The surface this nanobody covered, on a cell-wall binding lipoprotein from Bacillaceae, was mostly helical, with leucines and isoleucines lying among polar and acidic side chains.

Target sequence: MILLVGCSQNTAEDVFNHLEKAVELEQPFEEQQAVLVEAEEKEHQIYEEAIALGLDEFEQIIVLSDEALSSIDQREEAVSLEKESIESSYEEFKQVELLQEEFDDEELLSLFKGFSNEMESRYESYQQLFENYTHSIQLDRELFQLLKEEDLELIDLQTKIDEVNDSYQKVNELKEQFNDFTTQYNQSKQAFYEAANLDVTYVDSND

Starting nanobody: EVQLVESGGGVVQPGGSLRLSCVASRIDGGPLAMAWYRQTPGNQRDWLATIELRNRKEYADSVKGRFTVSRDNAKNTVYLQMNSLRPEDTALYYCRDELRGYWGQGTLVTVSS

Predicted structure:
Amino acid sequence: MILLVGCSQNTAEDVFNHLEKAVELEQPFEEQQAVLVEAEEKEHQIYEEAIALGLDEFEQIIVLSDEALSSIDQREEAVSLEKESIESSYEEFKQVELLQEEFDDEELLSLFKGFSNEMESRYESYQQLFENYTHSIQLDRELFQLLKEEDLELIDLQTKIDEVNDSYQKVNELKEQFNDFTTQYNQSKQAFYEAANLDVTYVDSND
Amino acid sequence: EVQLVESGGGVVQPGGSLRLSCVASRIDGGPLAMAWYRQTPGNQRDWLATIELRNRKEYADSVKGRFTVSRDNAKNTVYLQMNSLRPEDTALYYCRDELRGYWGQGTLVTVSS
Repeated sequence: MILLVGCSQNTAEDVFNHLEKAVELEQPFEEQQAVLVEAEEKEHQIYEEAIALGLDEFEQIIVLSDEALSSIDQREEAVSLEKESIESSYEEFKQVELLQEEFDDEELLSLFKGFSNEMESRYESYQQLFENYTHSIQLDRELFQLLKEEDLELIDLQTKIDEVNDSYQKVNELKEQFNDFTTQYNQSKQAFYEAANLDVTYVDSND
Repeated sequence: EVQLVESGGGVVQPGGSLRLSCVASRIDGGPLAMAWYRQTPGNQRDWLATIELRNRKEYADSVKGRFTVSRDNAKNTVYLQMNSLRPEDTALYYCRDELRGYWGQGTLVTVSS
């Protein structure tokens, strides 16, 4: 039987354990980041090679386009793994919200509400990011399908390129928003740990 | 947003050659159809040559056989090679993104003895 001062300290330790499990559940999300960057770079290089070829090399344009489409399929699978990881982490985080009513320390409750609100904003921003990135992936598919048309109309290709570029501008804005909420959440979570006298030297997540 | 910068203009004697460059800066996906035009004072811009995706090229009759358009996609650059230059080729030379309608600032070519 452990004797502790106040119910809020036991609750804070339960919160800590759930939040650390949520961090572990996001490991697959982090692992996919390099996969996505490498695939995007590969697909860009394929595009540049394909548009440099003349029409007497049209069979090679098709081969390159199919290689890019295969890379896009693999990239979409990586995005699915990211989403599963974020959803699993968020489900664990929602267990923490059930503990809100157990706090009898007003400072700890205030800090708890602070980081909880930031996690909700982070999760909403991820949903927007996922939706917009999936849209960009579909536009990328359409781009490479257009390159496989022997009678390709240049205005159709130009329109598709502009749509792709606009969509990735939106994705980049949403990435920045997501990263900002992640930073805010981590800072507020750290302030909660400190106020609860939880030793953060056991957990070094700084990059 | 497409930004076009021409270079390579200068003074050359009749019968000489020049190579103009048009660099397309800050283009995602690159221009799919680029053209060269020229203009003398008081006149409309005259079309000279077009290069499209898959190396399709067309030339105005006035320059066919003397001018060659080419592309280096790695550098986002379109070239106009001008051979056998004549005094009537003296003009301000422009590149244009034909699908988007953007013009460069122009580069001056003077053909004189």

All structures were predicted, and each effect came from comparing computed interfaces, not from measurement. Residues are numbered sequentially along each chain, without an antibody scheme.

The first mutant was R54→L, in CDR2. The arginine had rested against target G54, L55 and F58 and hydrogen-bonded to the backbone of L147, E149 and E150. Predicted affinity showed a steep decline from the starting design. No reliable pose emerged, possibly because a leucine side chain cannot donate hydrogen bonds.

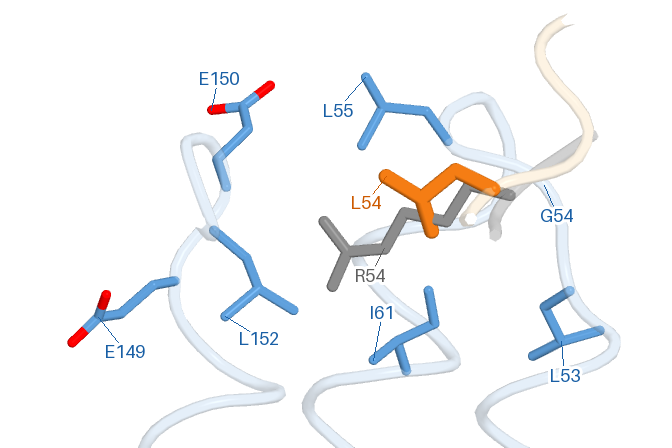
R54→L laid onto the earlier pose near target L55, E149 and E150, with the old side chain gray, the new one orange and target residues blue. Only one of the repeated predictions is pictured each time, with dashes for its possible hydrogen bonds; the text follows the consensus of the predictions, so the two can differ.

R54→K replaced the same backbone-bonding arginine with another positive residue. This mutant was predicted to bind worse. Its placement was also uncertain, suggesting that charge alone could not replace arginine's broad, hydrogen-bonding guanidinium group.

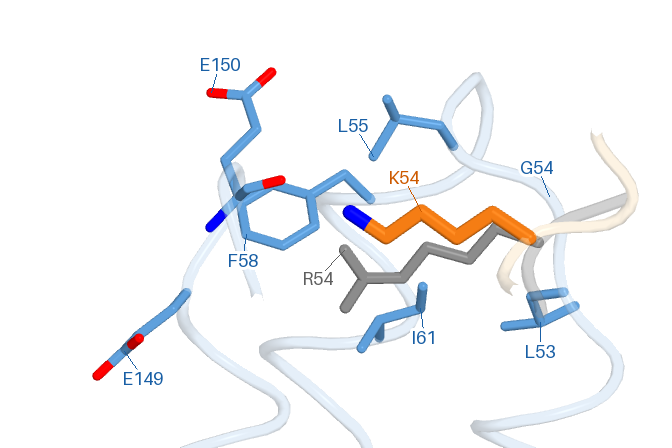
R54→K laid onto the earlier pose near target F58, E149 and E150.

L32→G/R54→P/R56→S/R100→T reached all three binding loops. Besides R54, it replaced L32, which touched target L157, Q158 and I161, and R100, which touched target Q158 and formed a salt bridge with D162. Binder R56 had no stable partner. The modelled interface bound far worse. With no dependable pose, blame could not be assigned, though glycine and proline can both disturb a loop's shape.

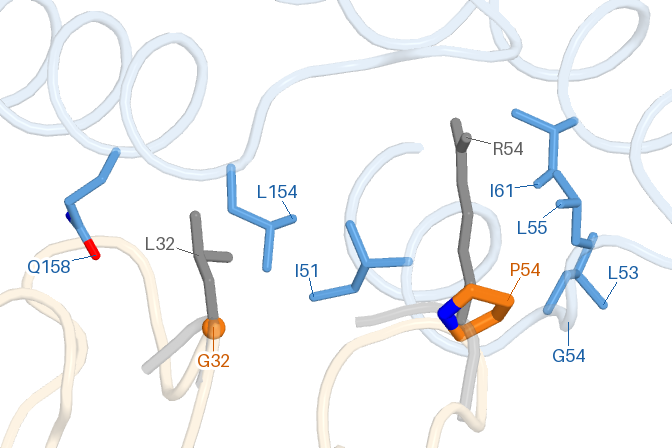
R54→P and L32→G laid onto the earlier pose near target L55, L154 and Q158.

G30→A/L53→Y/R54→E/L99→I also included the CDR2 arginine. Binder G30 had no lasting contact, L53 lay against target I51 and L154, and L99 against target L154 and Q158. Compared with the starting design, the mutant lost heavily on predicted affinity. It could not be placed reliably. Glutamate would probably suit backbone carbonyls poorly, but its effect was not isolated.

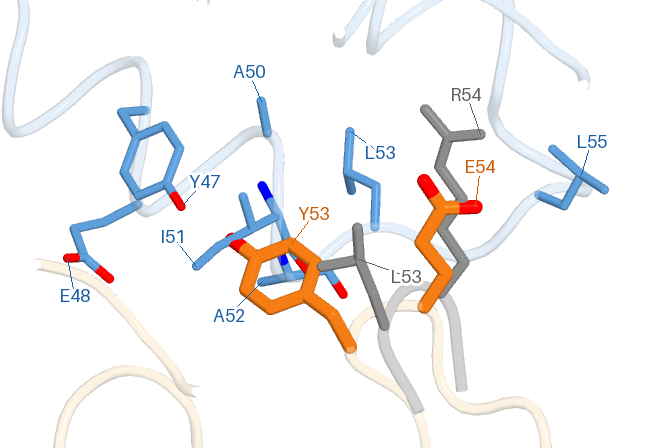
R54→E and L53→Y laid onto the earlier pose near target Y47, I51 and L55.

L32→I moved a branch in the CDR1 side chain that touched target L157, Q158 and I161. In silico, affinity was about the same, and leucine stayed. Isoleucine kept those partners and added target L154, so an extra contact need not bring a gain.

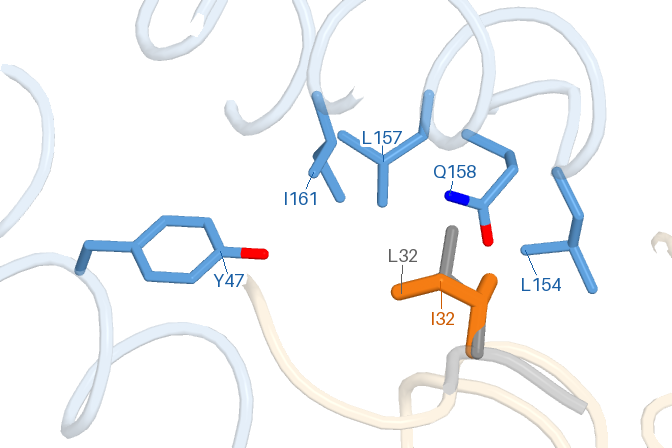
L32→I beside target L154, L157, Q158 and I161.

G29→I/L32→Y/L53→I/R54→W changed the binder's contacts at 32, 53 and 54 along with G29, whose backbone hydrogen-bonded to target Y47. Together these substitutions compromised predicted affinity. No trustworthy pose was found, as with every replacement of R54 until then.

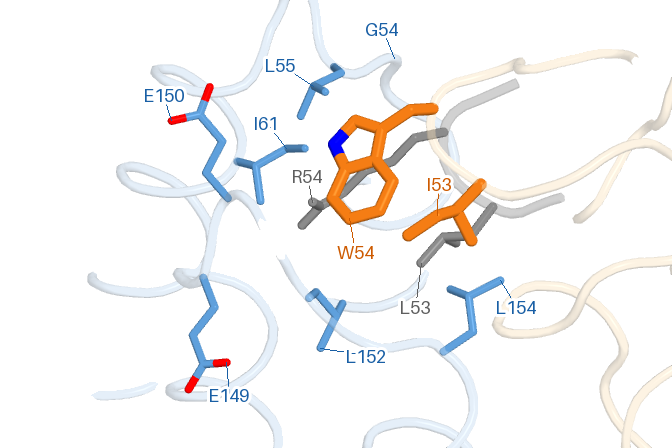
R54→W and L53→I laid onto the earlier pose near target L55, E150 and L154.

D97→E lengthened an acidic CDR3 residue that had no steady contact with the target. Predicted affinity showed a large improvement, making this the best design so far. The glutamate had no steady partner either, and binder R100 stopped touching target Q158, so the contacts did not explain the gain.

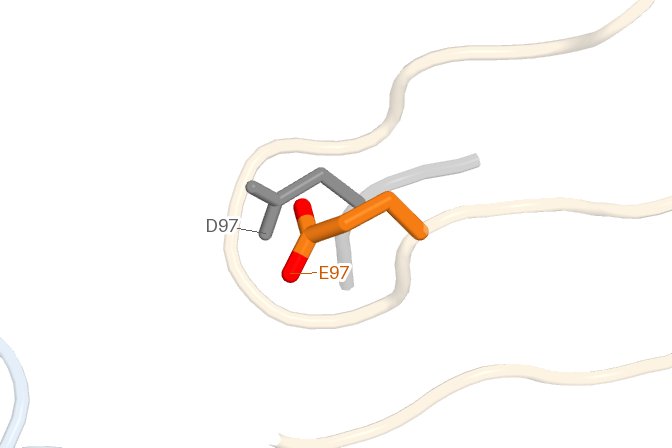
D97→E, with no target residue close enough to draw.

On that background came D28→Y/G29→Y/L53→Y/R100→S. The old residues had met, respectively, target N165, Y47, the I51 and L154 pair, and D162. The mutant was predicted to bind better, and all four substitutions were carried forward.

The pose shifted. Binder Y28 lay against target H44, V164, N165 and Y168, with backbone hydrogen bonds to H44 and N165. Binder Y29 covered target H44, Y47, L143 and V164, with a backbone bond to N165. Y53 kept the leucine's partners, and S100 hydrogen-bonded to target D162. Binder E1, R26 and L32 gained contacts with target D166, Q169 and Q158, respectively, while binder E52 and R54 lost some. Aromatic rings covering nonpolar helix surface plausibly helped, though no single substitution could be credited.

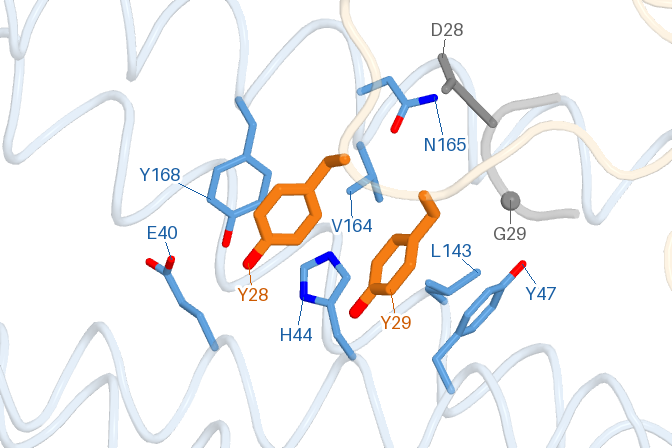
G29→Y and D28→Y among target H44, Y47, V164, N165 and Y168.

E97→D restored the shorter acid where, in the shifted pose, glutamate touched target Q158 and sat near the like-charged D162. The computed interface bound worse, so E97 stayed. Aspartate made no stable contact, and binder E1, R26 and S100 lost theirs, although others appeared. Position 97 may have influenced how the whole nanobody sat.

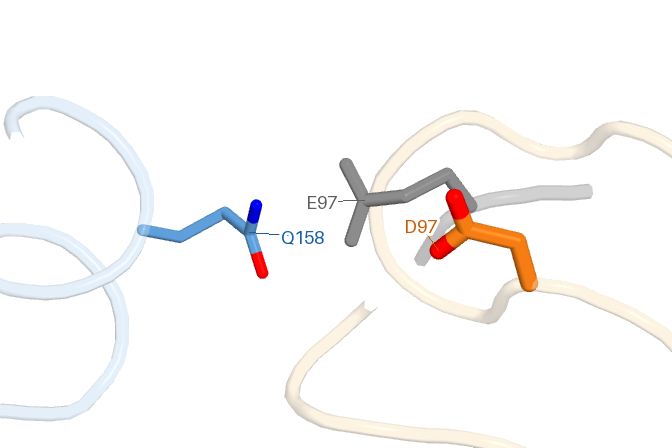
E97→D beside target Q158.

Y28→I/Y29→S/Y53→L/E97→D removed the rings lying around target H44, V164 and I51, plus the glutamate touching target Q158. Against the best design so far, it lost heavily on predicted affinity. No reliable pose remained. E97→D had already hurt alone, and losing the aromatic packing probably added to the cost.

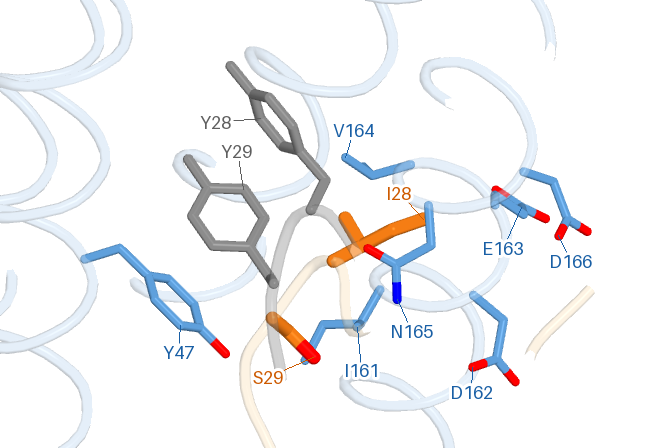
Y29→S and Y28→I laid onto the earlier pose near target Y47, V164 and N165.

L32→V shortened the residue that touched target L157, Q158 and I161 and made a backbone hydrogen bond to Q158. In silico, affinity fell sharply. Valine kept that bond but traded target I161 for L154. Binder E1, R26 and E97 lost contacts while CDR2 gained some. Since the isoleucine tolerated earlier had also reached target I161, that reach may have mattered.

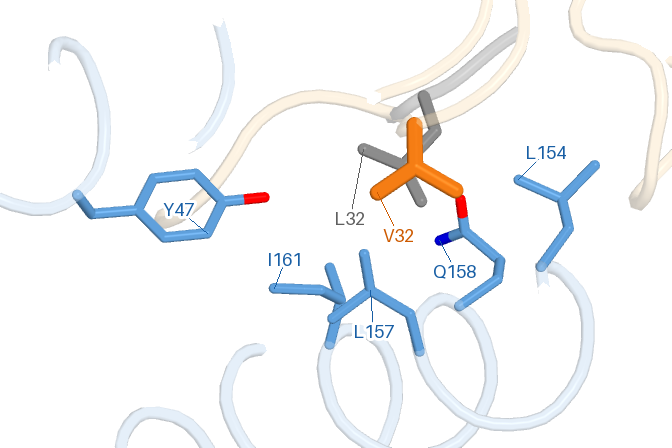
L32→V beside target L154, L157, Q158 and I161.

E52→D shortened a CDR2 acid that no longer had a steady partner on the target. The substitution improved predicted affinity and was carried forward. Aspartate made no steady contact either, leaving the gain unexplained, though an effect on loop shape was possible.

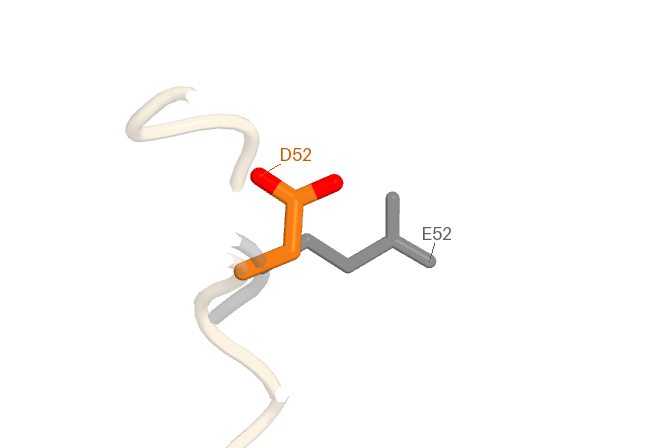
E52→D, with no target residue close enough to draw.

Y28→S/Y53→L/L99→Y/S100→R followed. Y28 had packed against target V164, N165 and Y168, Y53 against target I51 and L154, and L99 against target L154 and Q158, while S100 bonded to target D162. Predicted affinity showed a large decline. S28 kept only the backbone bonds and binder L53 lost target I51, whereas Y99 added target I155 and R100 touched target T159 and regained its salt bridge. Those additions apparently could not offset the lost packing.

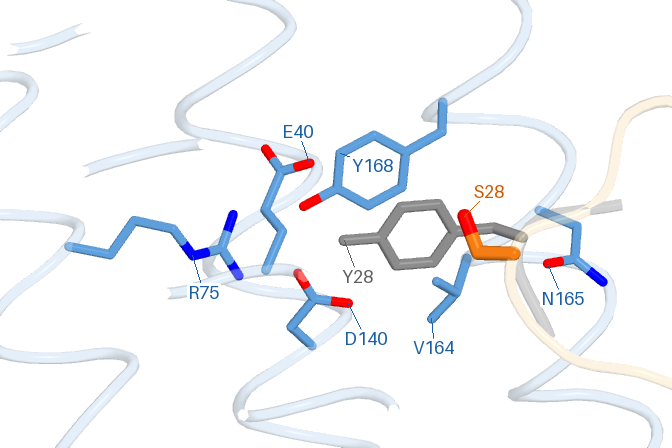
Y28→S near target V164, N165 and Y168.

R26→N/Y28→N/Y29→M/R54→L replaced both CDR1 tyrosines, seated around target V164, and two arginines. Binder R26 had touched target Q169, and R54 by then bonded to the backbone of target A52. This mutant was predicted to bind far worse. Its pose was too uncertain to interpret, although stripping CDR1 of its rings was a plausible contributor.

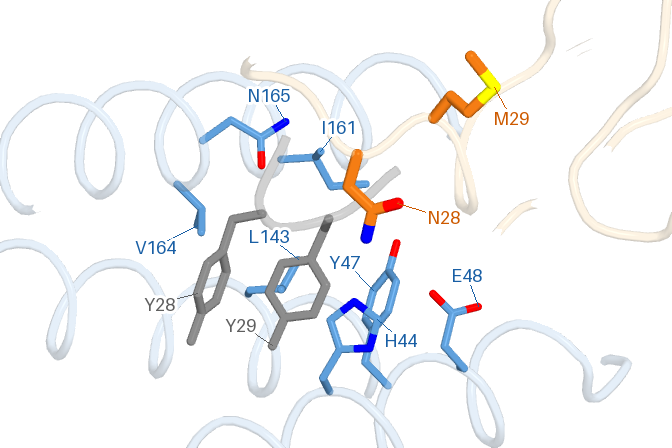
Y28→N and Y29→M laid onto the earlier pose near target H44, Y47 and V164.

Y53→L changed only the CDR2 tyrosine lying on target I51 and L154. The modelled interface bound worse. Leucine held only I51, and binder Y29 lost a contact it had acquired with target I161. In this pose, the larger ring seemed better able to span the hydrophobic patch.

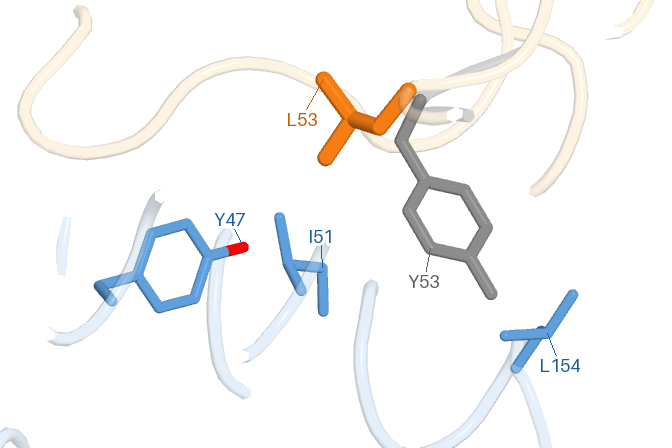
Y53→L beside target Y47, I51 and L154.

L99→D put a charge on the CDR3 position that touched target L154 and Q158. Against the best design so far, it lost by a wide margin on predicted affinity. Aspartate kept both neighbours and added target I155, while binder Y29 again lost target I161. Taking a carboxylate out of water to lie against nonpolar side chains was probably costly.

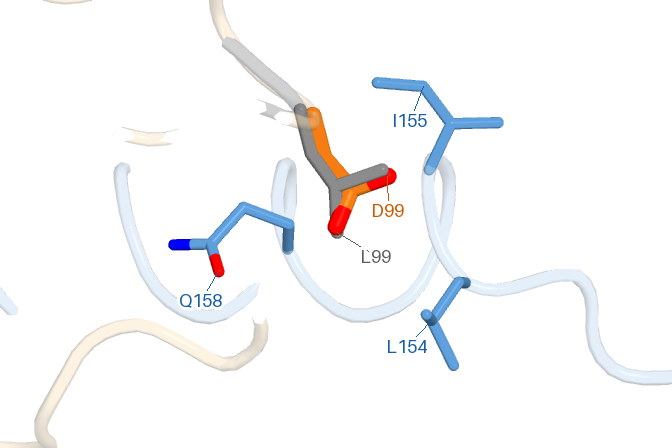
L99→D beside target L154, I155 and Q158.

E97→T removed the acid that touched target Q158 near D162. In silico, affinity was essentially unchanged, and glutamate stayed. Threonine made no steady contact. Relief of charge repulsion may have balanced the lost packing, or the position may simply have disfavored aspartate.

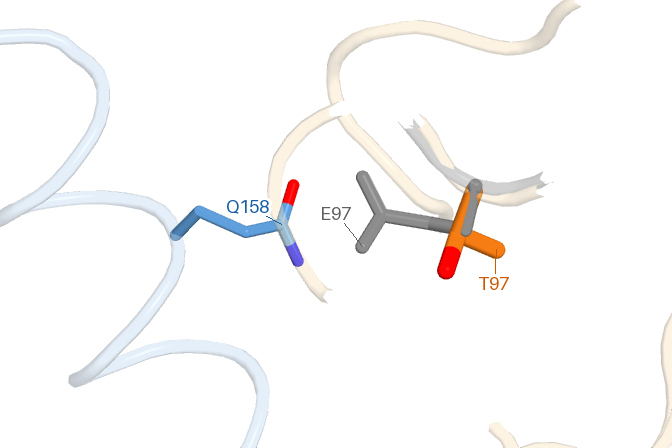
E97→T beside target Q158.

The best design overall carried D28→Y/G29→Y/E52→D/L53→Y/D97→E/R100→S. Its interface was modelled with confidence, and it was predicted to bind far better than the start.

Final sequence: EVQLVESGGGVVQPGGSLRLSCVASRIYYGPLAMAWYRQTPGNQRDWLATIDYRNRKEYADSVKGRFTVSRDNAKNTVYLQMNSLRPEDTALYYCREELSGYWGQGTLVTVSS

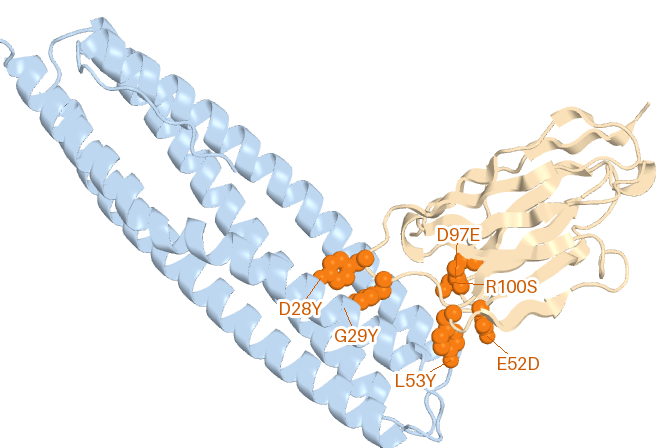
The final complex, with the target pale blue, the binder pale orange and side chains that differ from the start as orange spheres.

For this target, the predictions favored aromatic and aliphatic side chains laid across the helices. Binder tyrosines at 28 and 29 covered the region around target H44, Y47, V164 and Y168, though neither was tested alone. Binder position 32 did best with leucine or isoleucine reaching target I161, 53 with tyrosine spanning target I51 and L154, and 99 with leucine against target L154. Among the binder's polar positions, the predictions favored arginine at 54, bonding to target backbone, aspartate at 52, and glutamate or threonine at 97. Serine at 100 sufficed beside target D162. They argued against valine at 32, aspartate at 97 or 99, replacing R54, and giving up the tyrosine rings.